# What a Helix-and-Loop Surface Asks of an Antibody

## The covered surface

The antibody covers a patch where two helices, strand residues and a loop of the target meet. The helices offer charged and polar side chains around an exposed aromatic ring, and the loop offers much of its backbone. The target is the divalent cation tolerance protein from Polynucleobacter, whose family is linked to bacterial tolerance of metal ions.

Structures and outcomes alike are computed, not measured: each shift in binding is a change in how a structure prediction model rates the variant's interface. Whether any design really binds is unknown.

Target sequence: MDSIYLLITTVASAEEAKNLAQKTVENGLAACAQVQATCHSVYKWQGKLESATEYPIHFKTNESKKCALFQFIKEQHSYDVPEIISLKLDDVDPMYATWLNAQLATK

Starting antibody, heavy chain (HC) then light chain (LC): VH: EVQLVQSGAEVKKPGESLRISCKGSGYTFTNHSIEWVRQMPGKGLEWMGDIYPGISFTNYSPSFQGHVTISADKSISTAYLQWSSLKASDTAMYYCARKSTTGRRTFAYWGQGTLVTVSS VL: DIVMTQTPLSLPVTPGEPASISCKSSQSLLLSARNTDQLTWYLQKPGQSPQLLIYWASKRFSGVPDRFSGSGSGTDFTLKISRVEAEDVGVYYCQNSLEYPFTFGQGTKLEIK

The two are predicted to dock like this:
Amino acid sequence: MDSIYLLITTVASAEEAKNLAQKTVENGLAACAQVQATCHSVYKWQGKLESATEYPIHFKTNESKKCALFQFIKEQHSYDVPEIISLKLDDVDPMYATWLNAQLATK
Amino acid sequence: EVQLVQSGAEVKKPGESLRISCKGSGYTFTNHSIEWVRQMPGKGLEWMGDIYPGISFTNYSPSFQGHVTISADKSISTAYLQWSSLKASDTAMYYCARKSTTGRRTFAYWGQGTLVTVSS
Amino acid sequence: DIVMTQTPLSLPVTPGEPASISCKSSQSLLLSARNTDQLTWYLQKPGQSPQLLIYWASKRFSGVPDRFSGSGSGTDFTLKISRVEAEDVGVYYCQNSLEYPFTFGQGTKLEIK
């Protein structure tokens, strides 16, 4: 069974978040995509302290789909330098892992 | 370097089918969407839709939804624009384009255009 | 759909003189998380494919002469040419780059009189 990953991005609107979550699941890139509550982001951008309300999205995927998911999110994303990061999951409930890998099986 | 090379001009009659092509080179074809833009004779540019070839994911302009089919064959790095039944109003120049990595969602790379003429 | 409206539609100019083109969008083009206006300008020279001039309302694309400048924010944008040259002849288009569908303005035909 493939290793399982949590992939995270943030977007600027609720509609963008819902559309991206739906498209990634429908196209077999993620088994699950969870639009989070908004966050207040603070960062420096082009030498200036900025703040924004953003919509985090959490994707559950596996090793075989991770790179395809990353590239799809990157191409669809509205930001010039988007947050797109992944974490390999150390422990996953076996039944959840089985379900997840079944959702992502190519056919 | 990124290049988009389109198929040659077409002369067709109303009711005929047509597929025109756009071949991408100089980049990883499956990682970048191909945009289609129509320009009717003497008129402006109109975004028709795009395809992300990695998973054949398409977006259509509402004005073109159901009127054309956008597809790709990633094994030969080629995107397609297709009509099942051409109309005289489909007479136009058709461009393919690819988004910039610098300006994000801006079209930095353009094909040379394919002139489609539909007349009885 | 975001409607892009250009004025004027035709712009005859004497060589060496400035030119100014207005583009107005029906909705704000500001990407608030990046504080960038997602407005793009293209030039289509006679018989050629369009070429990218300006992105993010005011940034010149690589190789674009500095006589071209973009300005504006929100819904009101302007492309200026400080001194028009013969090679600047063609049709100028603004485009919504914020969200699908990526709509274009009607075009402004710049020609030498």
């Amino acid at each position: 069974m493939d290793s399982i990953y949590l992939l995270i991005t943030t977007v600027a609107s609720a509609e963008e978040a819902k559309n991206l979550a739906q498209k990634t699941v429908e196209n077999g890139l993620a088994a699950c995509a969870q639009v989070q509550a908004t966050c207040h982001s603070v960062y420096k951008w082009q030498g200036k302290l900025e703040s924004a309300t953003e919509y985090p999205i959490h994707f559950k995927t596996n090793e075989s789909k991770k790179c395809a998911l990353f590239q799809f999110i990157k191409e669809q994303h509205s930001y010039d330098v988007p947050e797109i990061i992944s974490l390999k999951l150390d422990d996953v409930d076996p039944m959840y892992a089985t379900w997840l890998n079944a959702q992502l099986a190519t056919k | 370097e990124v290049q988009l090379v389109q198929s040659g001009a077409e002369v067709k009659k109303p009711g005929e089918s047509l597929r025109i092509s756009c071949k991408g080179s100089g980049y990883t074809f499956t990682n970048h969407s191909i945009e289609w833009v129509r320009q009717m004779p003497g008129k402006g540019l109109e975004w028709m839709g795009d395809i992300y070839p990695g998973i054949s994911f398409t977006n259509y302009s509402p004005s073109f939804q159901g009127h054309v089919t956008i597809s790709a064959d990633k094994s030969i790095s080629t995107a397609y624009l297709q009509w099942s039944s051409l109309k005289a109003s489909d007479t136009a120049m058709y461009y393919c384009a690819r988004k910039s990595t610098t300006g994000r969602r801006t079209f930095a790379y353009w094909g040379q255009g394919t002139l489609v003429t539909v007349s009885s | 759909d975001i409607v892009m409206t250009q004025t004027p539609l035709s712009l005859p100019v004497t060589p060496g003189e400035p030119a100014s083109i207005s583009c107005k969008s029906s909705q704000s083009l500001l990407l608030s998380a990046r504080n960038t206006d997602q407005l793009t300008w293209y030039l289509q020279k006679p018989g050629q494919s369009p070429q990218l001039l300006i992105y993010w309302a005011s940034k010149r694309f690589s190789g674009v002469p500095d006589r071209f400048s973009g300005s504006g924010s929100g819904t009101d944008f302007t492309l200026k040419i400080s001194r028009v040259e013969a090679e600047d002849v063609g049709v100028y288009y603004c485009q919504n780059s914020l969200e699908y569908p990526f709509t274009f303005g009607q075009g402004t035909k710049l020609e030498i009189k």

Numbering runs sequentially along each chain. Binder residues carry HC or LC; residues without a chain label belong to the target.

At the start, CDR-H1 and CDR-H2 lie over the helix residues K23, Q71, F72 and E75. CDR-H3 reaches K74 to Y79, and CDR-L1 meets Y43, W45 and the loop from S78 to V81.

## The helix face and the nearby loop

Q: HC F57 in CDR-H2 packs against K23, F72 and Q76. What does the substitution HC F57D do?

A: It is predicted to be helpful, and it joins the working design. HC D57 forms a salt bridge with K23 and a hydrogen bond to N27, while still touching F72. An acid probably suits this spot because a lysine sits beside it, which a phenylalanine cannot pair with.

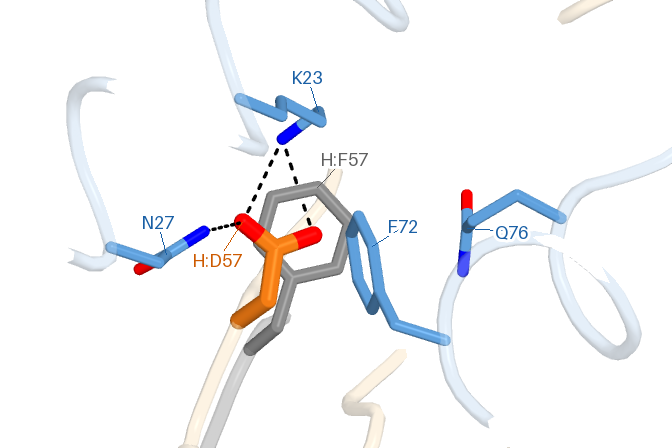
Close-up of HC F57D with target residues K23, N27, F72 and Q76; the old side chain is gray, the new one orange and the target blue. In every panel, a dashed line is a polar contact in that particular model; only those that persist from model to model count as bonds in the text.

Q: HC R105 in CDR-H3 hydrogen-bonds to the backbone of Q76 and packs on S78, while LC Y100 in CDR-L3 only grazes Q76. What follows from HC R105I with LC Y100D?

A: This candidate is a far poorer predicted binder, so the working design stays as it was. The model finds no reliable placement for either new side chain, leaving no new contacts to interpret. The two substitutions come together, and nothing here says which one does the damage.

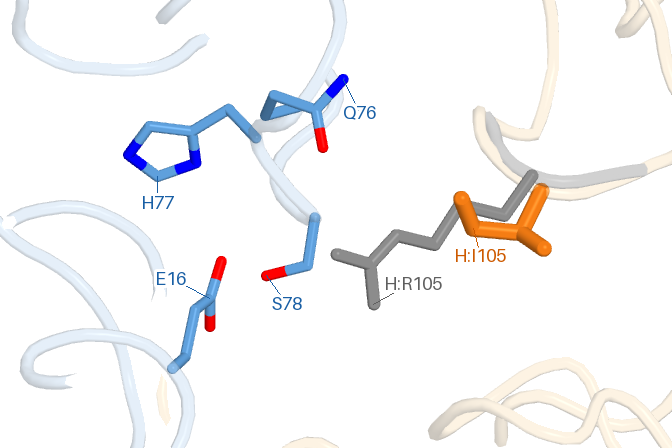
Close-up of HC R105I, laid onto the earlier design's pose, with target residues E16, Q76, H77 and S78.

Q: HC H32 in CDR-H1 has slight contact with E75, and LC Q38 in CDR-L1 has no steady contact with the target. How does the pair HC H32R and LC Q38K fare?

A: Computed binding goes up, and both substitutions are carried forward. HC R32 packs on E75 and forms a salt bridge with it. LC K38 bonds to the backbone of S78 and pairs with D80, although LC R34 gives up its own salt bridge with D80. Two positive side chains facing target acids are a plausible cause, but the gain cannot be divided between them.

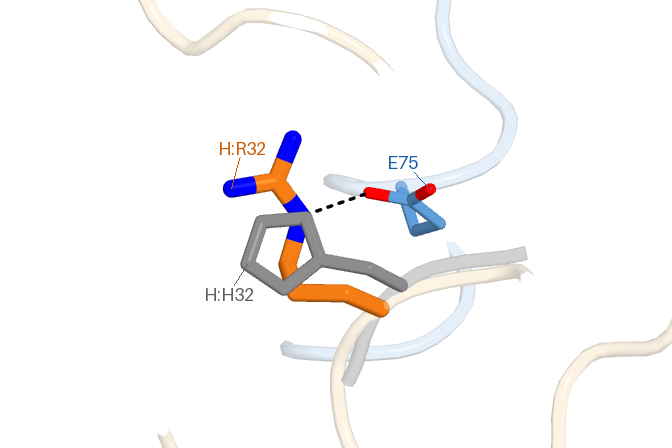
Close-up of HC H32R with target residue E75.

## Around F72, E75 and the loop backbone

Q: HC Y52 in CDR-H2 packs on F72 and E75 and hydrogen-bonds to the backbone of F72. HC G103 in CDR-H3 makes a backbone hydrogen bond to D80. What happens with HC Y52H and HC G103K?

A: The candidate is expected to be a much weaker binder and is set aside. HC H52 still packs on F72 and E75 but loses the hydrogen bond, and HC K103 has no steady contact. HC R32 also loses its salt bridge with E75, though HC K99 gains one there. The lost hydrogen bonds may contribute, with neither substitution isolated.

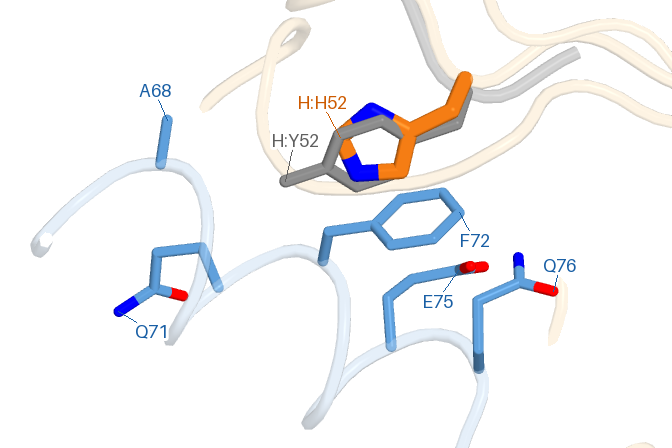
Close-up of HC Y52H with target residues A68, Q71, F72, E75 and Q76.

Q: HC S33 in CDR-H1 packs on E75 and bonds to it through its backbone. HC R104 in CDR-H3 packs on Y79 and D80, and its side chain bonds to the backbone of K74, Y79 and D80. What do HC S33G and HC R104F change?

A: Computed binding goes down sharply, and the working design is kept. HC G33 retains only the backbone bond. HC F104 packs on H77, S78, Y79 and D80, but without the arginine's hydrogen bonds. Glycine's missing side chain and phenylalanine's lack of polarity are both possible causes, and this pair cannot separate them.

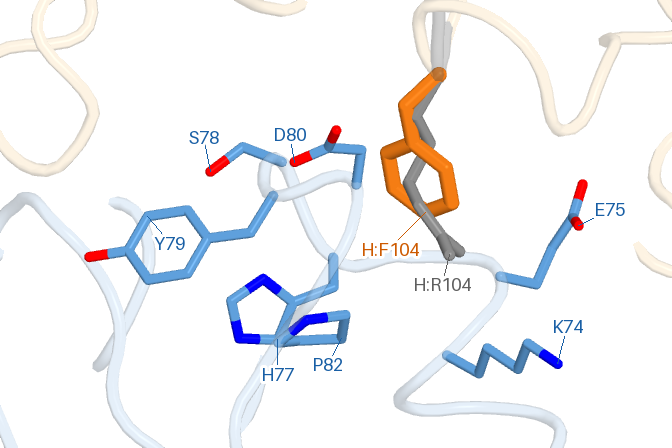
Close-up of HC R104F with target residues K74, E75, H77, S78, Y79, D80 and P82.

Q: HC S33 is changed again, now alone, from the same contacts with E75. What does the much larger, charged HC S33R do?

A: The substitution is predicted to be harmless, with computed binding about level, so it is not adopted. HC R33 keeps the contacts with E75 and adds a hydrogen bond to Q76, yet it also brings a positive charge close to K23. The new bond and the like charges may roughly offset each other.

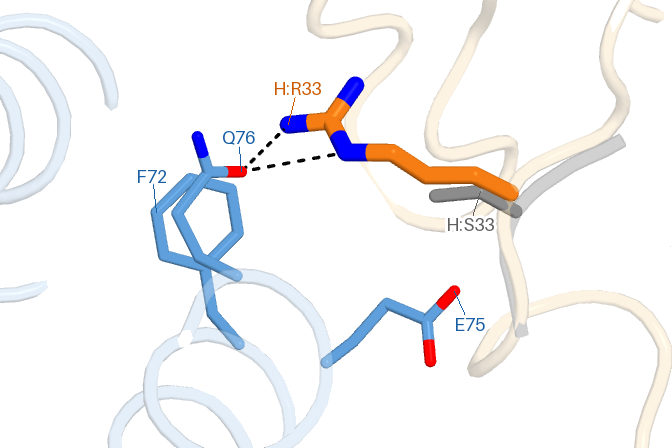
Close-up of HC S33R with target residues F72, E75 and Q76.

Q: HC S33 still touches E75, and HC I55 in CDR-H2 packs on N27, L29 and F72. What comes of HC S33N together with HC I55V?

A: This candidate is a better predicted binder, and both substitutions enter the working design. HC N33 keeps both contacts with E75 and adds a hydrogen bond to Q76. HC V55 touches the same three residues as the isoleucine did. The asparagine's extra polar contact is the visible difference at these two positions, but the pair is not split, so the credit stays shared.

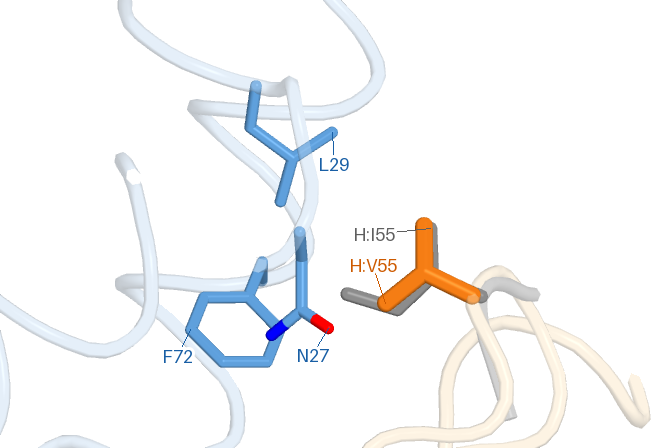
Close-up of HC I55V with target residues N27, L29 and F72.

## CDR-H3, the light-chain edge and CDR-H2

Q: HC T101 in CDR-H3 has no steady contact with the target, and LC W56 in CDR-L2 packs on D80. What do HC T101I and LC W56F do?

A: Computed binding hardly moves, and the working design remains. HC I101 is still out of contact, and LC F56 still packs on D80. One aromatic ring replaces another at the light-chain position, which fits the flat result.

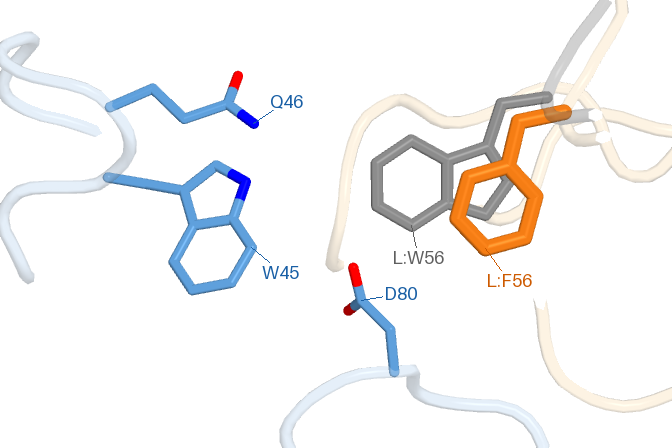
Close-up of LC W56F with target residues W45, Q46 and D80.

Q: HC R104 packs on K74, Y79 and D80 and bonds to the backbone of all three, while LC Y100 has only marginal contact with Q76. What if they become HC R104A and LC Y100F?

A: The pair is predicted to be harmless, neither better nor worse, and is not carried forward. HC A104 and LC F100 have no steady contact, and LC R34 loses a salt bridge with E54. The contacts do not explain why so much can vanish at so little predicted cost.

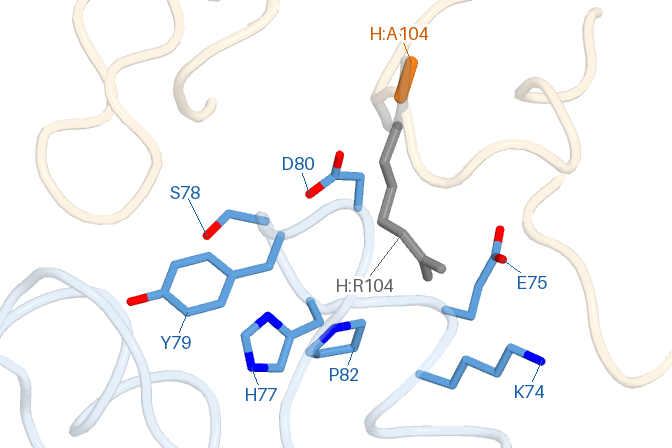
Close-up of HC R104A with target residues K74, E75, H77, S78, Y79, D80 and P82.

Q: HC R32 packs on E75 and forms a salt bridge with it. HC Y52 packs on F72 and E75 and bonds to the backbone of F72. How do two valines, HC R32V and HC Y52V, compare?

A: They make a far poorer predicted binder, and the working design stands. HC V32 has only a trace of contact with E75, and HC V52 packs on F72 alone. Valine can form neither a salt bridge nor a side-chain hydrogen bond, which probably matters here, though the two losses are not separated.

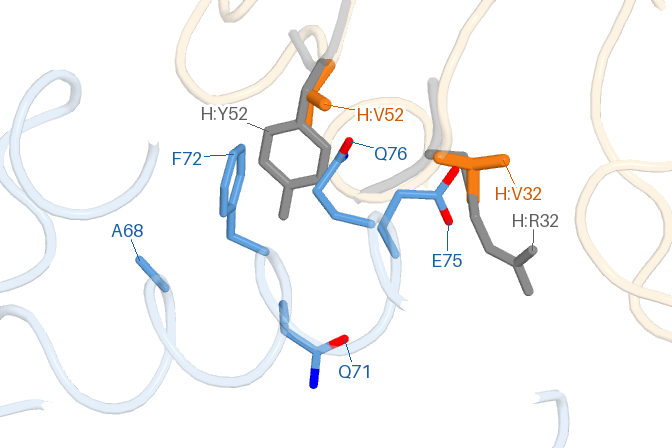
Close-up of HC R32V and HC Y52V with target residues A68, Q71, F72, E75 and Q76.

Q: HC D57 pairs with K23, bonds to N27 and touches F72, while LC S32 in CDR-L1 lightly touches A52. What happens with HC D57K and LC S32D?

A: The candidate is expected to be a weaker binder and is dropped. HC K57 still packs on K23 but now sets like charges side by side, and the contacts with N27 and F72 are gone. LC D32 touches A52 as lightly as before. Repulsion at K23 is the likelier reason, though the light-chain change is not ruled out.

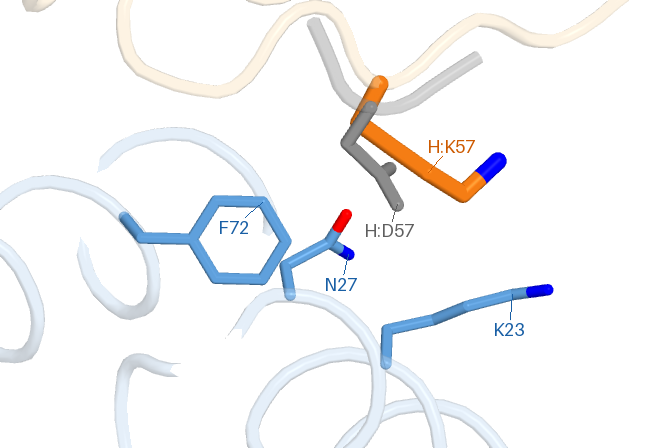
Close-up of HC D57K with target residues K23, N27 and F72.

## The strand side and the helix ends

Q: LC A33 in CDR-L1 packs on E54 and Y79 and makes a backbone hydrogen bond to Y43. What does LC A33S add?

A: Very little: computed binding stays about level, and the alanine is kept. LC S33 preserves every one of those contacts and gains a hydrogen bond to Y79. The substitution is small, which may be why its effect is too.

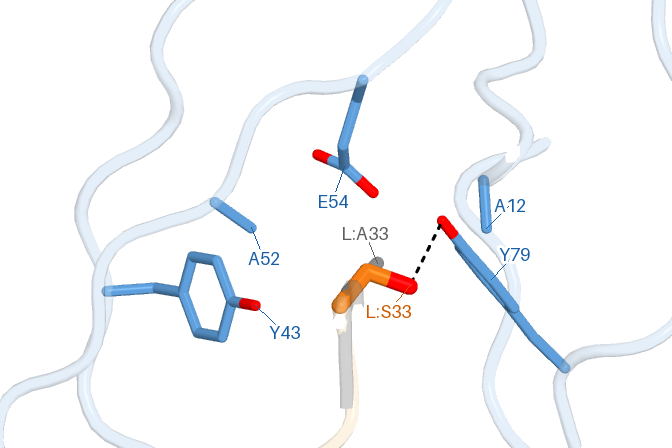
Close-up of LC A33S with target residues A12, Y43, A52, E54 and Y79.

Q: HC N31 in CDR-H1 packs on Q71. HC R105 forms a salt bridge with E16, bonds to the backbone of Q76 and packs on S78. What do the threonines of HC N31T and HC R105T do?

A: Together they are predicted to be harmless, and the working design is unchanged. HC T31 still packs on Q71, while HC T105 keeps only a faint touch on S78. The arginine's contacts therefore look dispensable in this pairing, for reasons the contacts do not show.

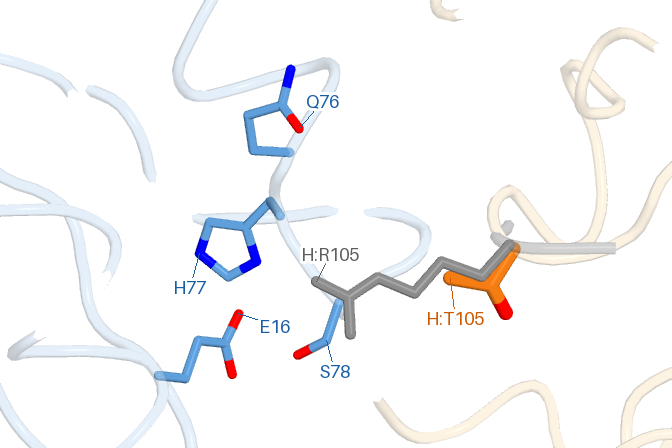
Close-up of HC R105T with target residues E16, Q76, H77 and S78.

Q: HC N31 packs on Q71 in the working design. Does the larger, aromatic HC N31Y make a difference?

A: Hardly any: the candidate is predicted to bind about as well, and it is not adopted. HC Y31 packs on Q71 just as the asparagine did. With no new partner recorded, the flat outcome is unsurprising.

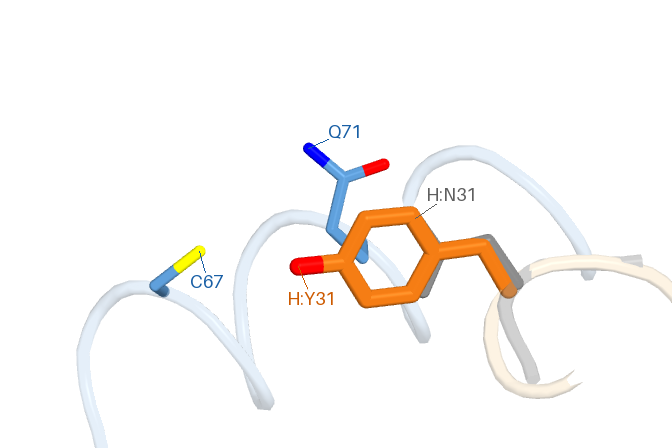
Close-up of HC N31Y with target residues C67 and Q71.

Q: HC R32 holds E75 by packing and a salt bridge. What if that charge is removed but a large side chain stays, as in HC R32Y?

A: The substitution is predicted to be harmless, and the arginine remains. HC Y32 still packs on E75 without the salt bridge, while LC K38 gains one with D80. The retained packing and the new charge pair may make up for the loss.

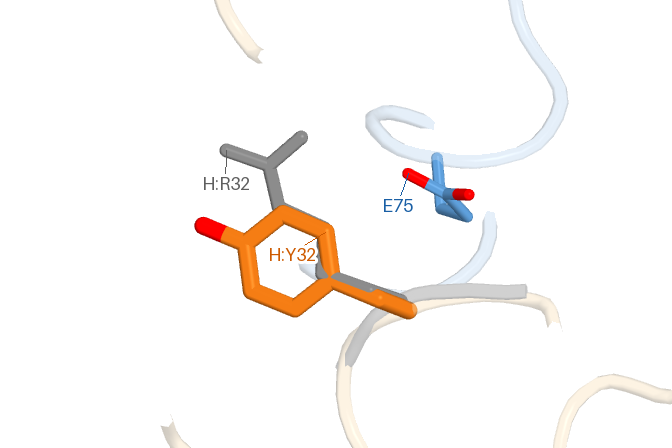
Close-up of HC R32Y with target residue E75.

Q: LC A33 packs on E54 and Y79. LC R34 packs on W45 and Y79, forms a salt bridge with E54 and bonds to the backbone of V81. What follows from LC A33F and LC R34E?

A: Computed binding is again about level, so neither substitution is kept. LC F33 also reaches Y43 and A52. LC E34 loses the salt bridge but bonds to the backbone of D80 and V81, and LC K38 lets go of S78. New polar and packing contacts may balance those lost.

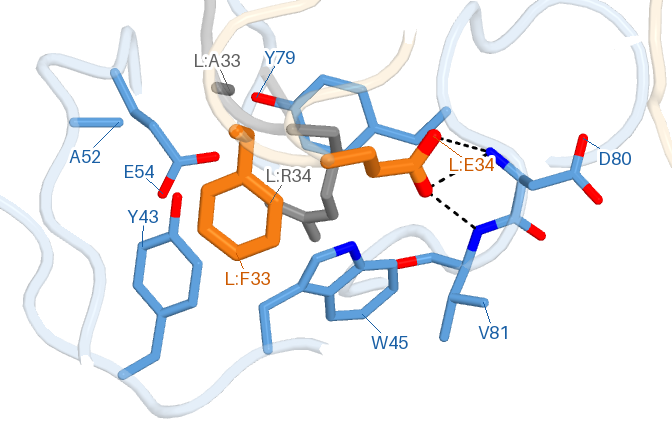
Close-up of LC A33F and LC R34E with target residues Y43, W45, A52, E54, Y79, D80 and V81.

## The final complex and what this target wants

The best design carries HC H32R, S33N, I55V and F57D with LC Q38K, and it is predicted to bind far better than the start.

Final antibody, heavy chain then light chain: VH: EVQLVQSGAEVKKPGESLRISCKGSGYTFTNRNIEWVRQMPGKGLEWMGDIYPGVSDTNYSPSFQGHVTISADKSISTAYLQWSSLKASDTAMYYCARKSTTGRRTFAYWGQGTLVTVSS VL: DIVMTQTPLSLPVTPGEPASISCKSSQSLLLSARNTDKLTWYLQKPGQSPQLLIYWASKRFSGVPDRFSGSGSGTDFTLKISRVEAEDVGVYYCQNSLEYPFTFGQGTKLEIK

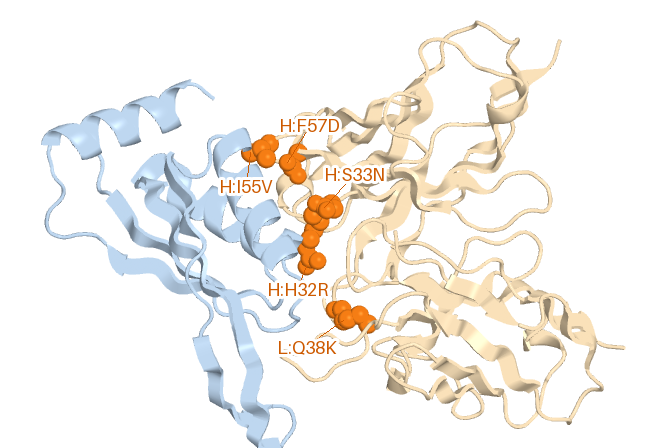
The whole final complex, target pale blue and binder pale orange, with the side chains that differ from the start as orange spheres.

The clearest lesson is at HC 57. The predictions favor an acid beside K23 and N27: aspartate improves on phenylalanine by itself, and lysine does worse in a pair. Avoid positive charge there.

At HC 52, keep tyrosine over F72 and E75. Histidine and valine both appear in much weaker candidates, though never alone. At HC 55, a compact hydrophobic side chain suits N27, L29 and F72.

Facing E75, HC 32 favors arginine, but tyrosine does about as well, so the charge is not essential. Valine is doubtful, having been tried only alongside the loss of HC Y52. At HC 33, asparagine belongs to a helpful pair, arginine is neutral, and glycine appears only in a poor one.

LC K38 near S78 and D80 is worth keeping, with its share of the gain unproven. HC 31, LC 33, LC 34 and LC 56 tolerate the changes tried. HC 104 and HC 105 tolerate alanine and threonine respectively, so their many contacts overstate their predicted importance. Phenylalanine at HC 104, isoleucine at HC 105, lysine at HC 103 and aspartate at LC 100 all sit in much weaker pairs, and each needs testing alone before it is blamed.